Biochemist: A lysine on one of the target's strands lies among aromatic and acidic side chains of a nanobody. The target is a DUF4325 domain-containing protein from Photobacterium galatheae.

Target sequence: MICFNEPIEITKKFNGLSTREGGAEARKYLLNCLNTENNIIIDLGNINLSPSFADECIGRLVEAIGLDQFRARVKLVNVSVSSRTLLKLVIYQRAKLTS

Starting nanobody: QVQLVESGGGLVQAGGSLRLSCAASGRTEDIFYMGWFRQAPGKERDIVAAINVLVDLIYYADSVKGRFTISRDNAKNTVYLQMNSLKPEDTAVYYCNAEEYRSRTKKVYSSWGQGTQVTVSS

This is the structural model for those sequences.
């Protein structure tokens, strides 16, 4: 699976968008992309993410690679208004755990 | 389609401060990322600071952490770079950058300003 130069459409690639299991699956995919690409773009589909999915997919990604790497290598696009606040929260919570 | 206009550059003594502004105009509704880059004579253009405006996630290059602060106007499409404790090595042309995501094409488009000169004398 090739990850470069195209936004990764998470909402089209994974079915469990409301569960921790689905979020963990998506996170594992994103980590594999980061092993082969310097930068990735994540398209969140302009849908309202559940707290469980947002934390498992994005929050724990921040925890895994650290906030500095996340800031430098990951761009989030197509983020619904309600998910913006949620993502800020899960990113900051996990960033505190890694510093 | 997005026009960027930088201002605030100039000549300043080492240890001084400057504040850069970048106003975005035109078709701005799809902007997700704005930032500052700089290019010194004989060097490549390097990132200085950036913000993902959807989630307010801010990045700083190591060389400017603690001295520079990026911020944006609550009303929208203007970003600022507050540069404190300036050093001669901060001398460069500073460029504003904005990126848009257009869901119809699923592509990221990048726009650049014309640049503003910052010169720090010793």
């Amino acid at each position: 699976m090739i990850c470069f130069n195209e936004p990764i459409e998470i909402t089209k690639k994974f079915n469990g968008l409301s569960t921790r299991e689905g979020g963990a699956e998506a996170r594992k995919y994103l980590l594999n992309c980061l092993n082969t690409e310097n930068n990735i773009i994540i398209d969140l589909g302009n849908i309202n993410l559940s707290p469980s999915f947002a934390d498992e997919c994005i929050g724990r990604l921040v925890e895994a690679i650290g906030l500095d790497q996340f800031r430098a290598r990951v761009k989030l696009v197509n983020v619904s208004v309600s998910s913006r606040t949620l993502l800020k929260l899960v990113i900051y919570q996990r960033a505190k755990l890694t510093s | 389609q997005v026009q960027l206009v930088e201002s605030g550059g100039g000549l300043v003594q080492a240890g001084g401060s400057l504040r850069l502004s970048c106003a975005a105009s035109g078709r701005t509704e799809d902007i997700f990322y704005m930032g500052w880059f700089r290019q010194a004579p004989g060097k490549e253009r390097d990132i200085v600071a950036a913000i993902n405006v959807l989630v307010d996630l801010i990045y700083y290059a190591d060389s400017v952490k603690g001295r520079f602060t990026i911020s944006r106007d609550n009303a929208k499409n203007t970003v600022y770079l507050q540069m404190n404790s300036l050093k001669p090595e901060d001398t460069a042309v500073y460029y504003c950058n904005a990126e848009e995501y257009r869901s119809r094409t699923k592509k990221v488009y990048s726009s650049w300003g014309q640049g503003t000169q910052v010169t720090v004398s010793s």

Numbering is sequential along each chain, without an antibody scheme. Where do the structures come from?

Structural biologist: Structures and binding outcomes alike are computed, with no experimental measurements behind them. That lysine is the target's Lys75, and the surrounding site spans strands, loops and helices.

Biochemist: The first trial is Lys106Glu in the binder's CDR3. The lysine forms a salt bridge with target Glu9 but lies near target Lys12. What happens?

Structural biologist: It comes out far behind the starting design in the prediction and is dropped. No reliable complex emerges. Repulsion from Glu9 probably outweighs any attraction to Lys12.

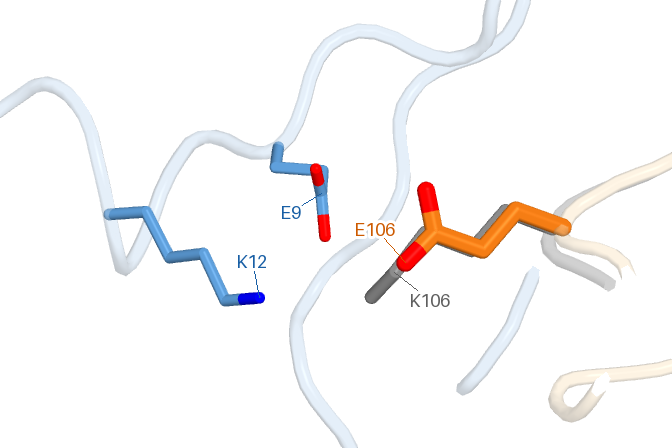
Lys106Glu, laid onto the earlier pose near Glu9 and Lys12, with the old side chain gray, the new one orange and target residues blue. Here and below, any dashes link polar atoms that lie close in one sampled model; the description keeps to bonds found in a majority of the models.

Biochemist: Next come Val55Ile and Ile58Pro in CDR2, with Ser103Leu in CDR3. Val55 grazes target Leu76, Arg84, Leu87 and Lys88, Ile58's backbone hydrogen-bonds to target Arg71, and Ser103 has no lasting contact.

Structural biologist: This is predicted to strengthen binding and becomes the running best. Ile55 rests against Arg84, Leu103 reaches target Asn78, and Pro58 keeps the backbone bond. Binder Leu57 gains target Tyr92, although binder Asp56 loses its salt bridge to Lys88. Fuller packing may explain the gain, but no single replacement can be credited.

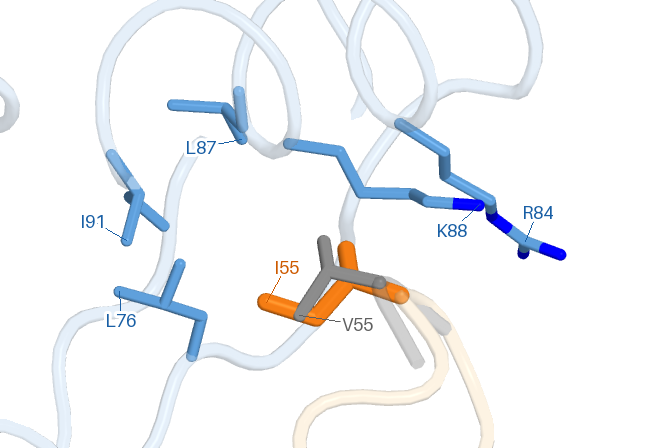
Val55Ile beside target Leu76, Arg84, Leu87, Lys88 and Ile91.

Biochemist: What about Tyr59Pro, Tyr101Asp and Leu103Ala? In CDR2, Tyr59 lies against target Arg71 and Ala72. In CDR3, Tyr101 contacts target Pro7, Val77 and Asn78 and hydrogen-bonds to target Asp43, while Leu103 touches Asn78.

Structural biologist: The variant is much less likely to bind, by the model, and has no dependable placement. All three side chains shrink, and Asp101 would face the like charge of Asp43, so several causes are plausible.

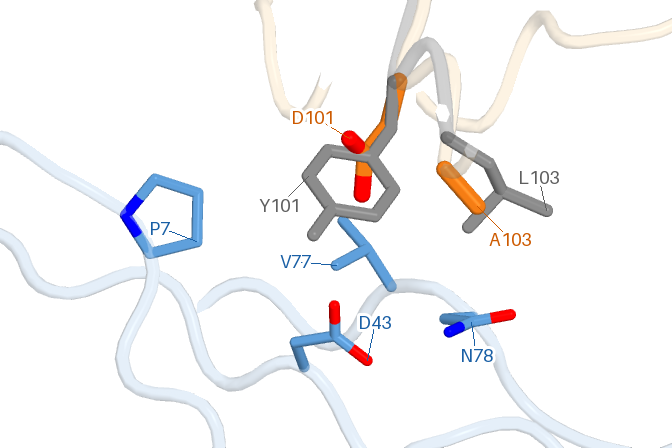
Tyr101Asp and Leu103Ala, laid onto the earlier pose by target Pro7, Asp43, Val77 and Asn78.

Biochemist: Then Phe32Val, Glu99Ala and Tyr101Leu. Phe32 in CDR1 covers target Lys75 and Val77, Glu99 in CDR3 pairs with Lys75, and Tyr101 sits in its patch around target Asp43.

Structural biologist: They are predicted to weaken binding greatly, and the arrangement of the complex is uncertain. Two rings and an acid disappear together, which presumably costs both surface fit and charge pairing.

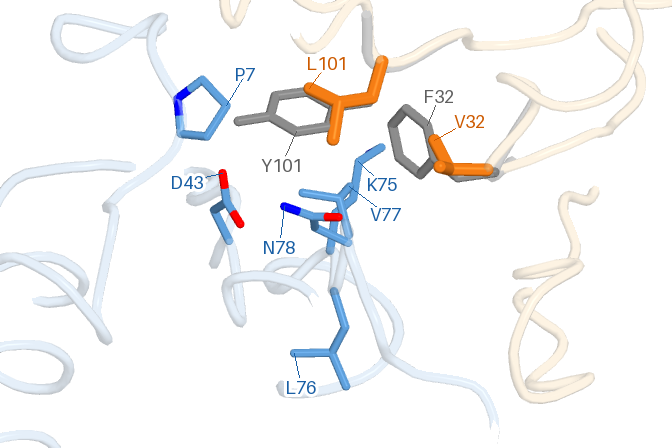
Tyr101Leu and Phe32Val with target Pro7, Asp43, Lys75, Leu76, Val77 and Asn78.

Biochemist: How does Tyr33Glu fare? That CDR1 ring leans on target Lys75.

Structural biologist: It comes out ahead in the prediction and joins the running best. Glu33 forms a salt bridge with Lys75, which binder Glu99 already engages. The lysine apparently gains more from another acid than from this ring.

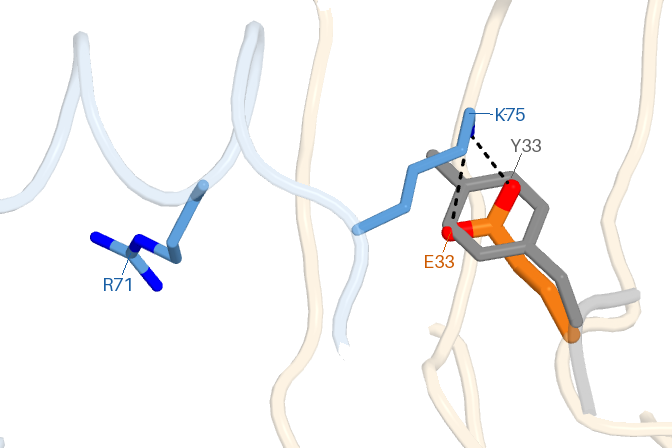
Tyr33Glu near target Arg71 and Lys75.

Biochemist: Now Leu54His with Tyr101Phe. Leu54 in CDR2 nestles against target Val79 and Arg84, and Tyr101's hydroxyl is what can bond to target Asp43.

Structural biologist: The pair is far less likely to bind, by the model. His54 keeps Arg84 but loses Val79. Phe101 retains target Pro7, Val77 and Asn78 but lets go of Asp43, and binder Leu103 leaves Asn78. Either the missing hydroxyl or the more polar residue at 54 could be responsible.

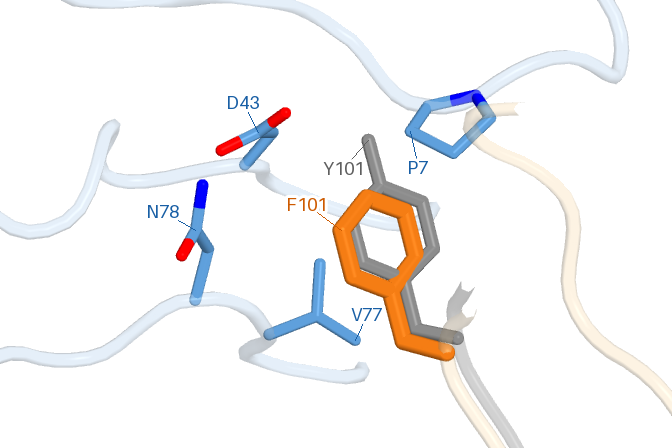
Tyr101Phe among target Pro7, Asp43, Val77 and Asn78.

Biochemist: And Val108Ile, where CDR3 meets target Ile41?

Structural biologist: It comes out level in the prediction, so valine stays. Ile108 makes the same contact, suggesting that either branched side chain serves. Binder Asp56 regains its salt bridge to target Lys88 without evident benefit.

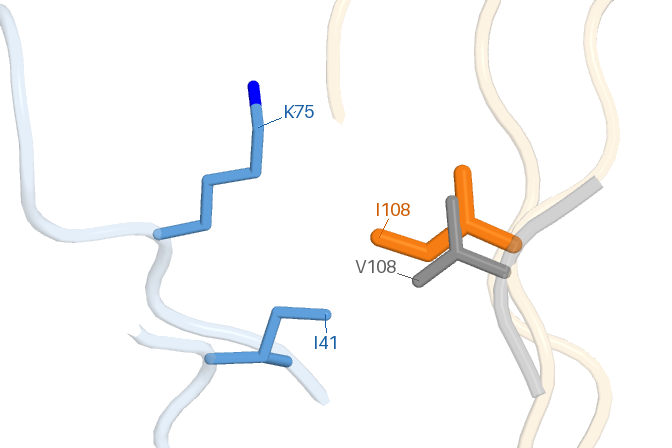
Val108Ile with target Ile41 and Lys75.

Biochemist: Consider Ile55Met with Lys106Ile. In the running best, Ile55 touches target Arg84 and Lys88, and Lys106 bridges to target Glu9 and Asp43.

Structural biologist: Binding is predicted to weaken sharply, and the model cannot settle on a complex. Isoleucine offers those acids no positive charge, which fits the Lys106Glu result, though the flexible methionine may contribute too.

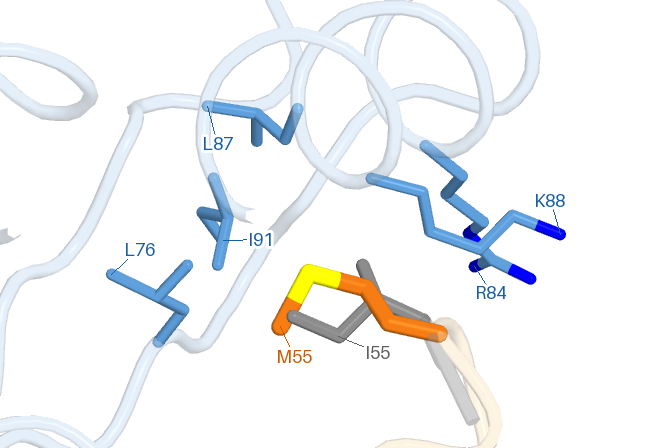
Ile55Met, laid onto the earlier pose beside target Leu76, Arg84, Leu87, Lys88 and Ile91.

Biochemist: What of Asn52Tyr, Ile55Pro and Tyr59Lys, all in CDR2? Asn52 hydrogen-bonds to the backbone of target Leu76, Ile55 meets target Arg84 and Lys88, and Tyr59 covers target Arg71 and Ala72.

Structural biologist: That combination falls far behind in the prediction, with no trustworthy pose. Tyrosine might crowd the strand, proline might distort the loop, and lysine would bring positive charge toward Arg71. The trial cannot separate these effects.

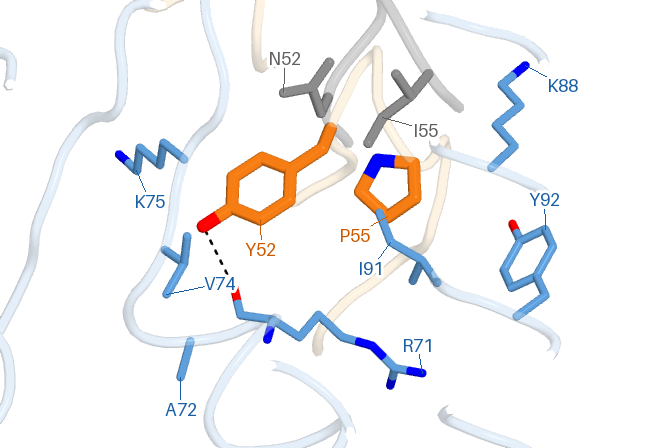
Ile55Pro and Asn52Tyr with target Arg71, Ala72, Val74, Lys75, Lys88, Ile91 and Tyr92.

Biochemist: Take Lys106Arg, replacing the binder's partner for target Glu9 and Asp43.

Structural biologist: It is about as likely to bind, by the model, and lysine is retained. Arginine keeps both salt bridges, while sitting near the like charge of target Lys12. Positive charge seems to matter more here than which side chain carries it.

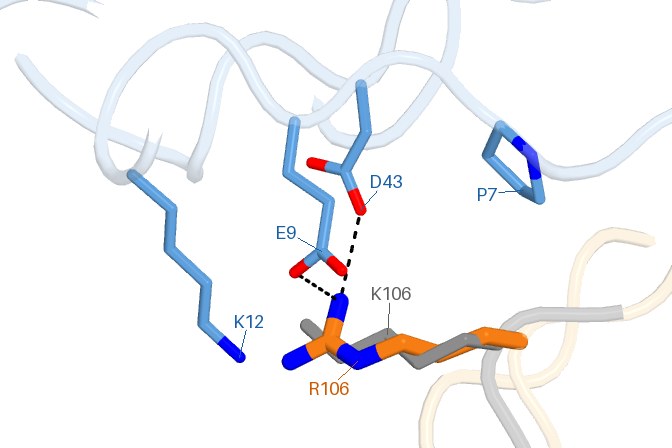
Lys106Arg near target Pro7, Glu9, Lys12 and Asp43.

Biochemist: And Lys107Arg next door? That CDR3 lysine has no consistent contact with the target.

Structural biologist: Predicted binding is essentially unchanged, so the replacement is not kept. Arg107 only brushes target Glu6, probably too lightly to matter.

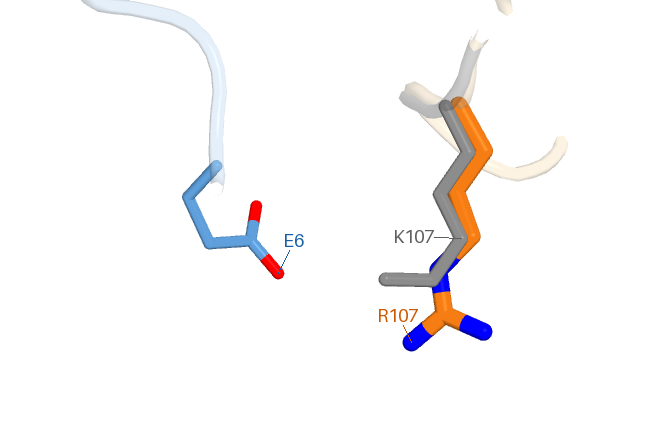
Lys107Arg with target Glu6.

Biochemist: Next are Asn52Glu, Leu54Pro and Tyr101Lys. The old residues bond to target Leu76's backbone, touch target Val79 and Arg84, and cover the patch around target Asp43, respectively.

Structural biologist: By the model, binding is much less likely, and no convincing complex forms. Lys101 could in principle pair with Asp43, but it lacks the ring, while the CDR2 replacements may disturb that loop's fit along the strand.

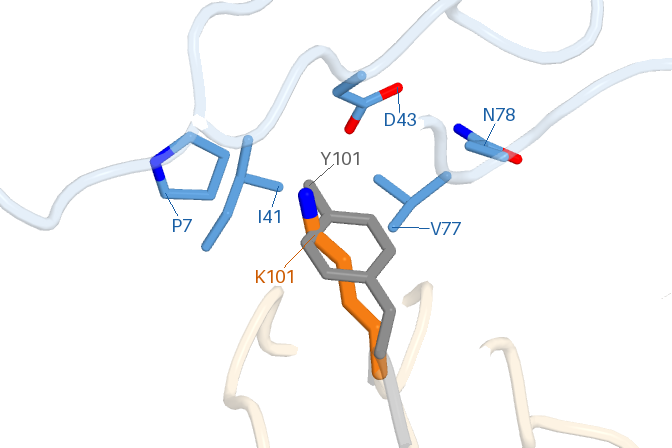
Tyr101Lys, laid onto the earlier pose by target Pro7, Ile41, Asp43, Val77 and Asn78.

Biochemist: What happens with Asn52Gln and Ser110Val? Asn52 has its bond to target Leu76, and Ser110 in CDR3 stays clear of the target.

Structural biologist: The pair comes out ahead in the prediction, and both enter the running best. Gln52 bonds to the backbones of target Val74 and Leu76 and lies against target Lys75. Binder Glu33 adds packing against Lys75, Ile55 trades target Arg84 for Leu76, and Asp56 pairs with target Lys88, while Lys106 loses target Asp43. The longer amide's reach is a plausible reason, since Val110 makes no lasting contact, but an indirect effect of the valine remains possible.

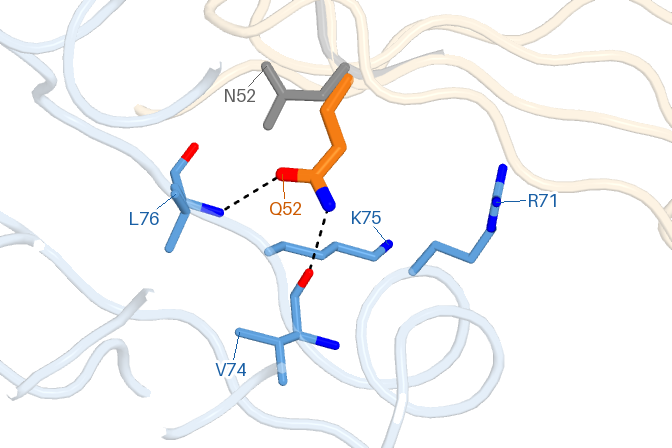
Asn52Gln alongside target Arg71, Val74, Lys75 and Leu76.

Biochemist: Now Pro58Met, at the CDR2 residue whose backbone bonds to target Arg71.

Structural biologist: It is predicted to weaken binding, so proline stays. The backbone bond survives, but binder Leu57 loses target Tyr92. That contact appeared in the trial that introduced proline, so its rigid ring may help position the neighboring leucine.

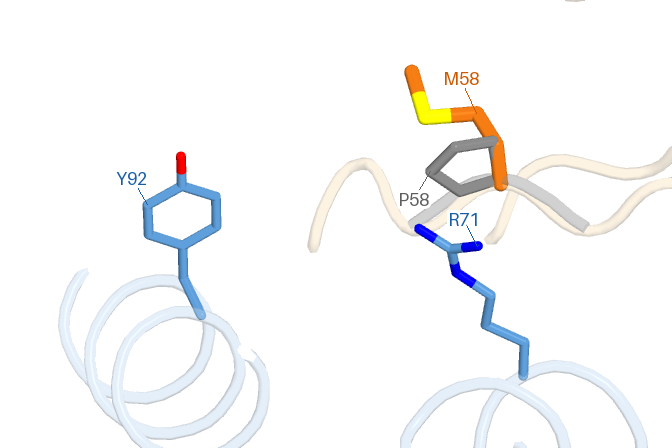
Pro58Met with target Arg71 and Tyr92.

Biochemist: How about Tyr101Arg alone? The tyrosine touches target Pro7, Val77 and Asn78 and bonds to target Asp43.

Structural biologist: The prediction puts it far behind, without a reliable placement. A charge complementary to Asp43 is apparently no substitute for tyrosine. With the other variants at 101, this suggests that the patch prefers a flat ring bearing a hydrogen-bond donor.

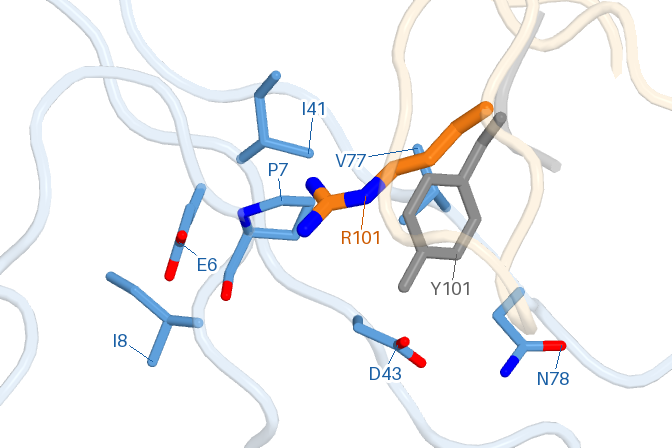
Tyr101Arg, laid onto the earlier pose among target Glu6, Pro7, Ile8, Ile41, Asp43, Val77 and Asn78.

Biochemist: Then Gln52Trp, Asp56Trp and Leu57Ala in CDR2. Gln52 bonds to the target's strand at Val74 and Leu76, Asp56 pairs with target Lys88, and Leu57 contacts target Phe70, Arg71 and Tyr92.

Structural biologist: This variant is far less likely to bind, by the model, and its pose is unresolved. Bulky rings replace polar partners while alanine would leave a hydrophobic patch uncovered, and any of these could hurt.

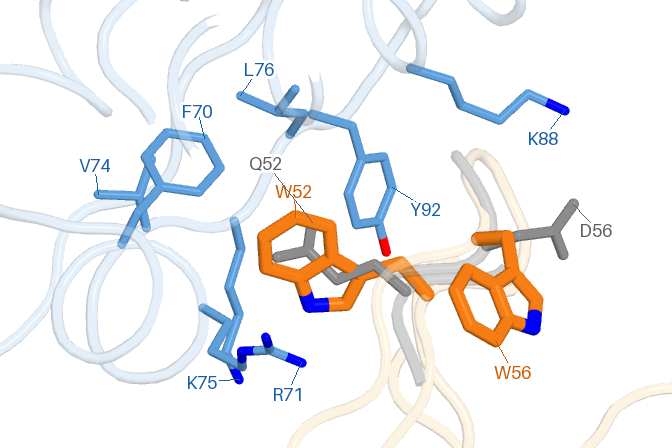
Gln52Trp and Asp56Trp, laid onto the earlier pose with target Phe70, Arg71, Val74, Lys75, Leu76, Lys88 and Tyr92.

Biochemist: What about Glu33Pro with Asp56Asn? These binder acids form salt bridges with target Lys75 and Lys88, respectively.

Structural biologist: Together they are predicted to weaken binding greatly. Pro33 only skims Lys75, Asn56 just brushes Lys88 and target Tyr92, and binder Leu54 loses target Val79. Losing the charge pairs is a likely cause, and proline may also reshape CDR1.

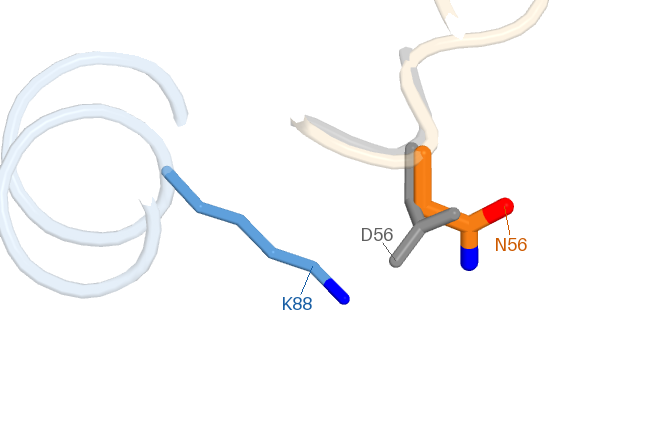
Asp56Asn beside target Lys88.

Biochemist: And Phe32Ile, at the CDR1 ring lying over target Lys75 and Val77?

Structural biologist: It comes out behind in the prediction. Ile32 keeps only Val77, binder Glu33 loses its packing against Lys75, and binder Tyr101 loses packing against target Asp43 and Asn78. The ring seems to support its neighbors as well as cover the strand.

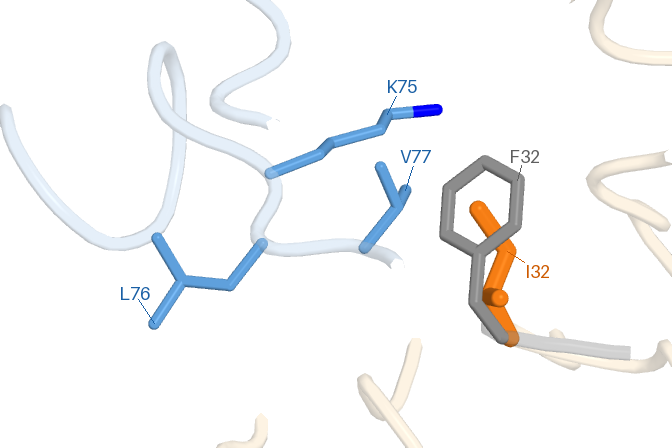
Phe32Ile with target Lys75, Leu76 and Val77.

Biochemist: Take Asp56Leu with Leu103Met. Asp56 pairs with target Lys88, and Leu103 touches target Asn78.

Structural biologist: The model makes this less likely to bind, and neither is kept. Met103 still reaches Asn78, whereas Leu56 merely grazes Lys88 and target Tyr92. The lost salt bridge is the visible suspect, although earlier trials show that it comes and goes without tracking the outcome.

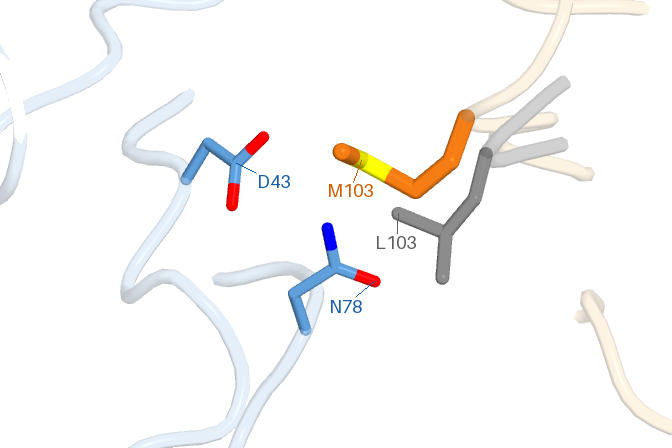
Leu103Met near target Asp43 and Asn78.

Biochemist: Which design is best overall?

Structural biologist: The one carrying Tyr33Glu, Asn52Gln, Val55Ile, Ile58Pro, Ser103Leu and Ser110Val. It comes out far ahead of the start in the prediction, with a confidently modelled interface, though whether it really binds is unknown.

Final sequence: QVQLVESGGGLVQAGGSLRLSCAASGRTEDIFEMGWFRQAPGKERDIVAAIQVLIDLPYYADSVKGRFTISRDNAKNTVYLQMNSLKPEDTAVYYCNAEEYRLRTKKVYVSWGQGTQVTVSS

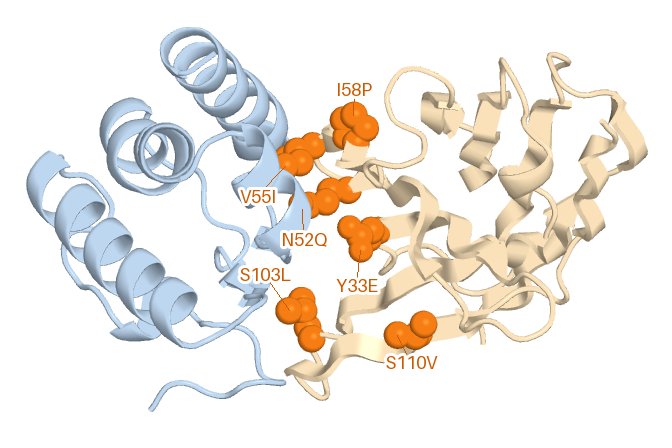
The whole final complex, target pale blue and binder pale orange, with side chains that differ from the start as orange spheres.

Biochemist: So what does this target want from a binder?

Structural biologist: The predictions favor surrounding target Lys75 with acids at binder 33 and 99 and a phenylalanine at 32. They favor tyrosine at 101 for the patch around target Asp43, and lysine or arginine at 106 facing target Glu9. Valine and isoleucine serve equally at 108.

In CDR2, the favored design has glutamine at 52 bonding to the target's strand backbone, hydrophobic side chains at 54, 55, 57 and 59, proline at 58, and an acid at 56 near target Lys88. Apart from the proline, those preferences rest on combined replacements and are less certain.

The predictions argue against an acid at 106, swapping tyrosine 101 for a charged residue, shrinking the ring at 32, or trading proline 58 for a flexible side chain. Every combination that puts proline at 33, 54, 55 or 59, or a bulky ring at 52, also falls far behind in the prediction.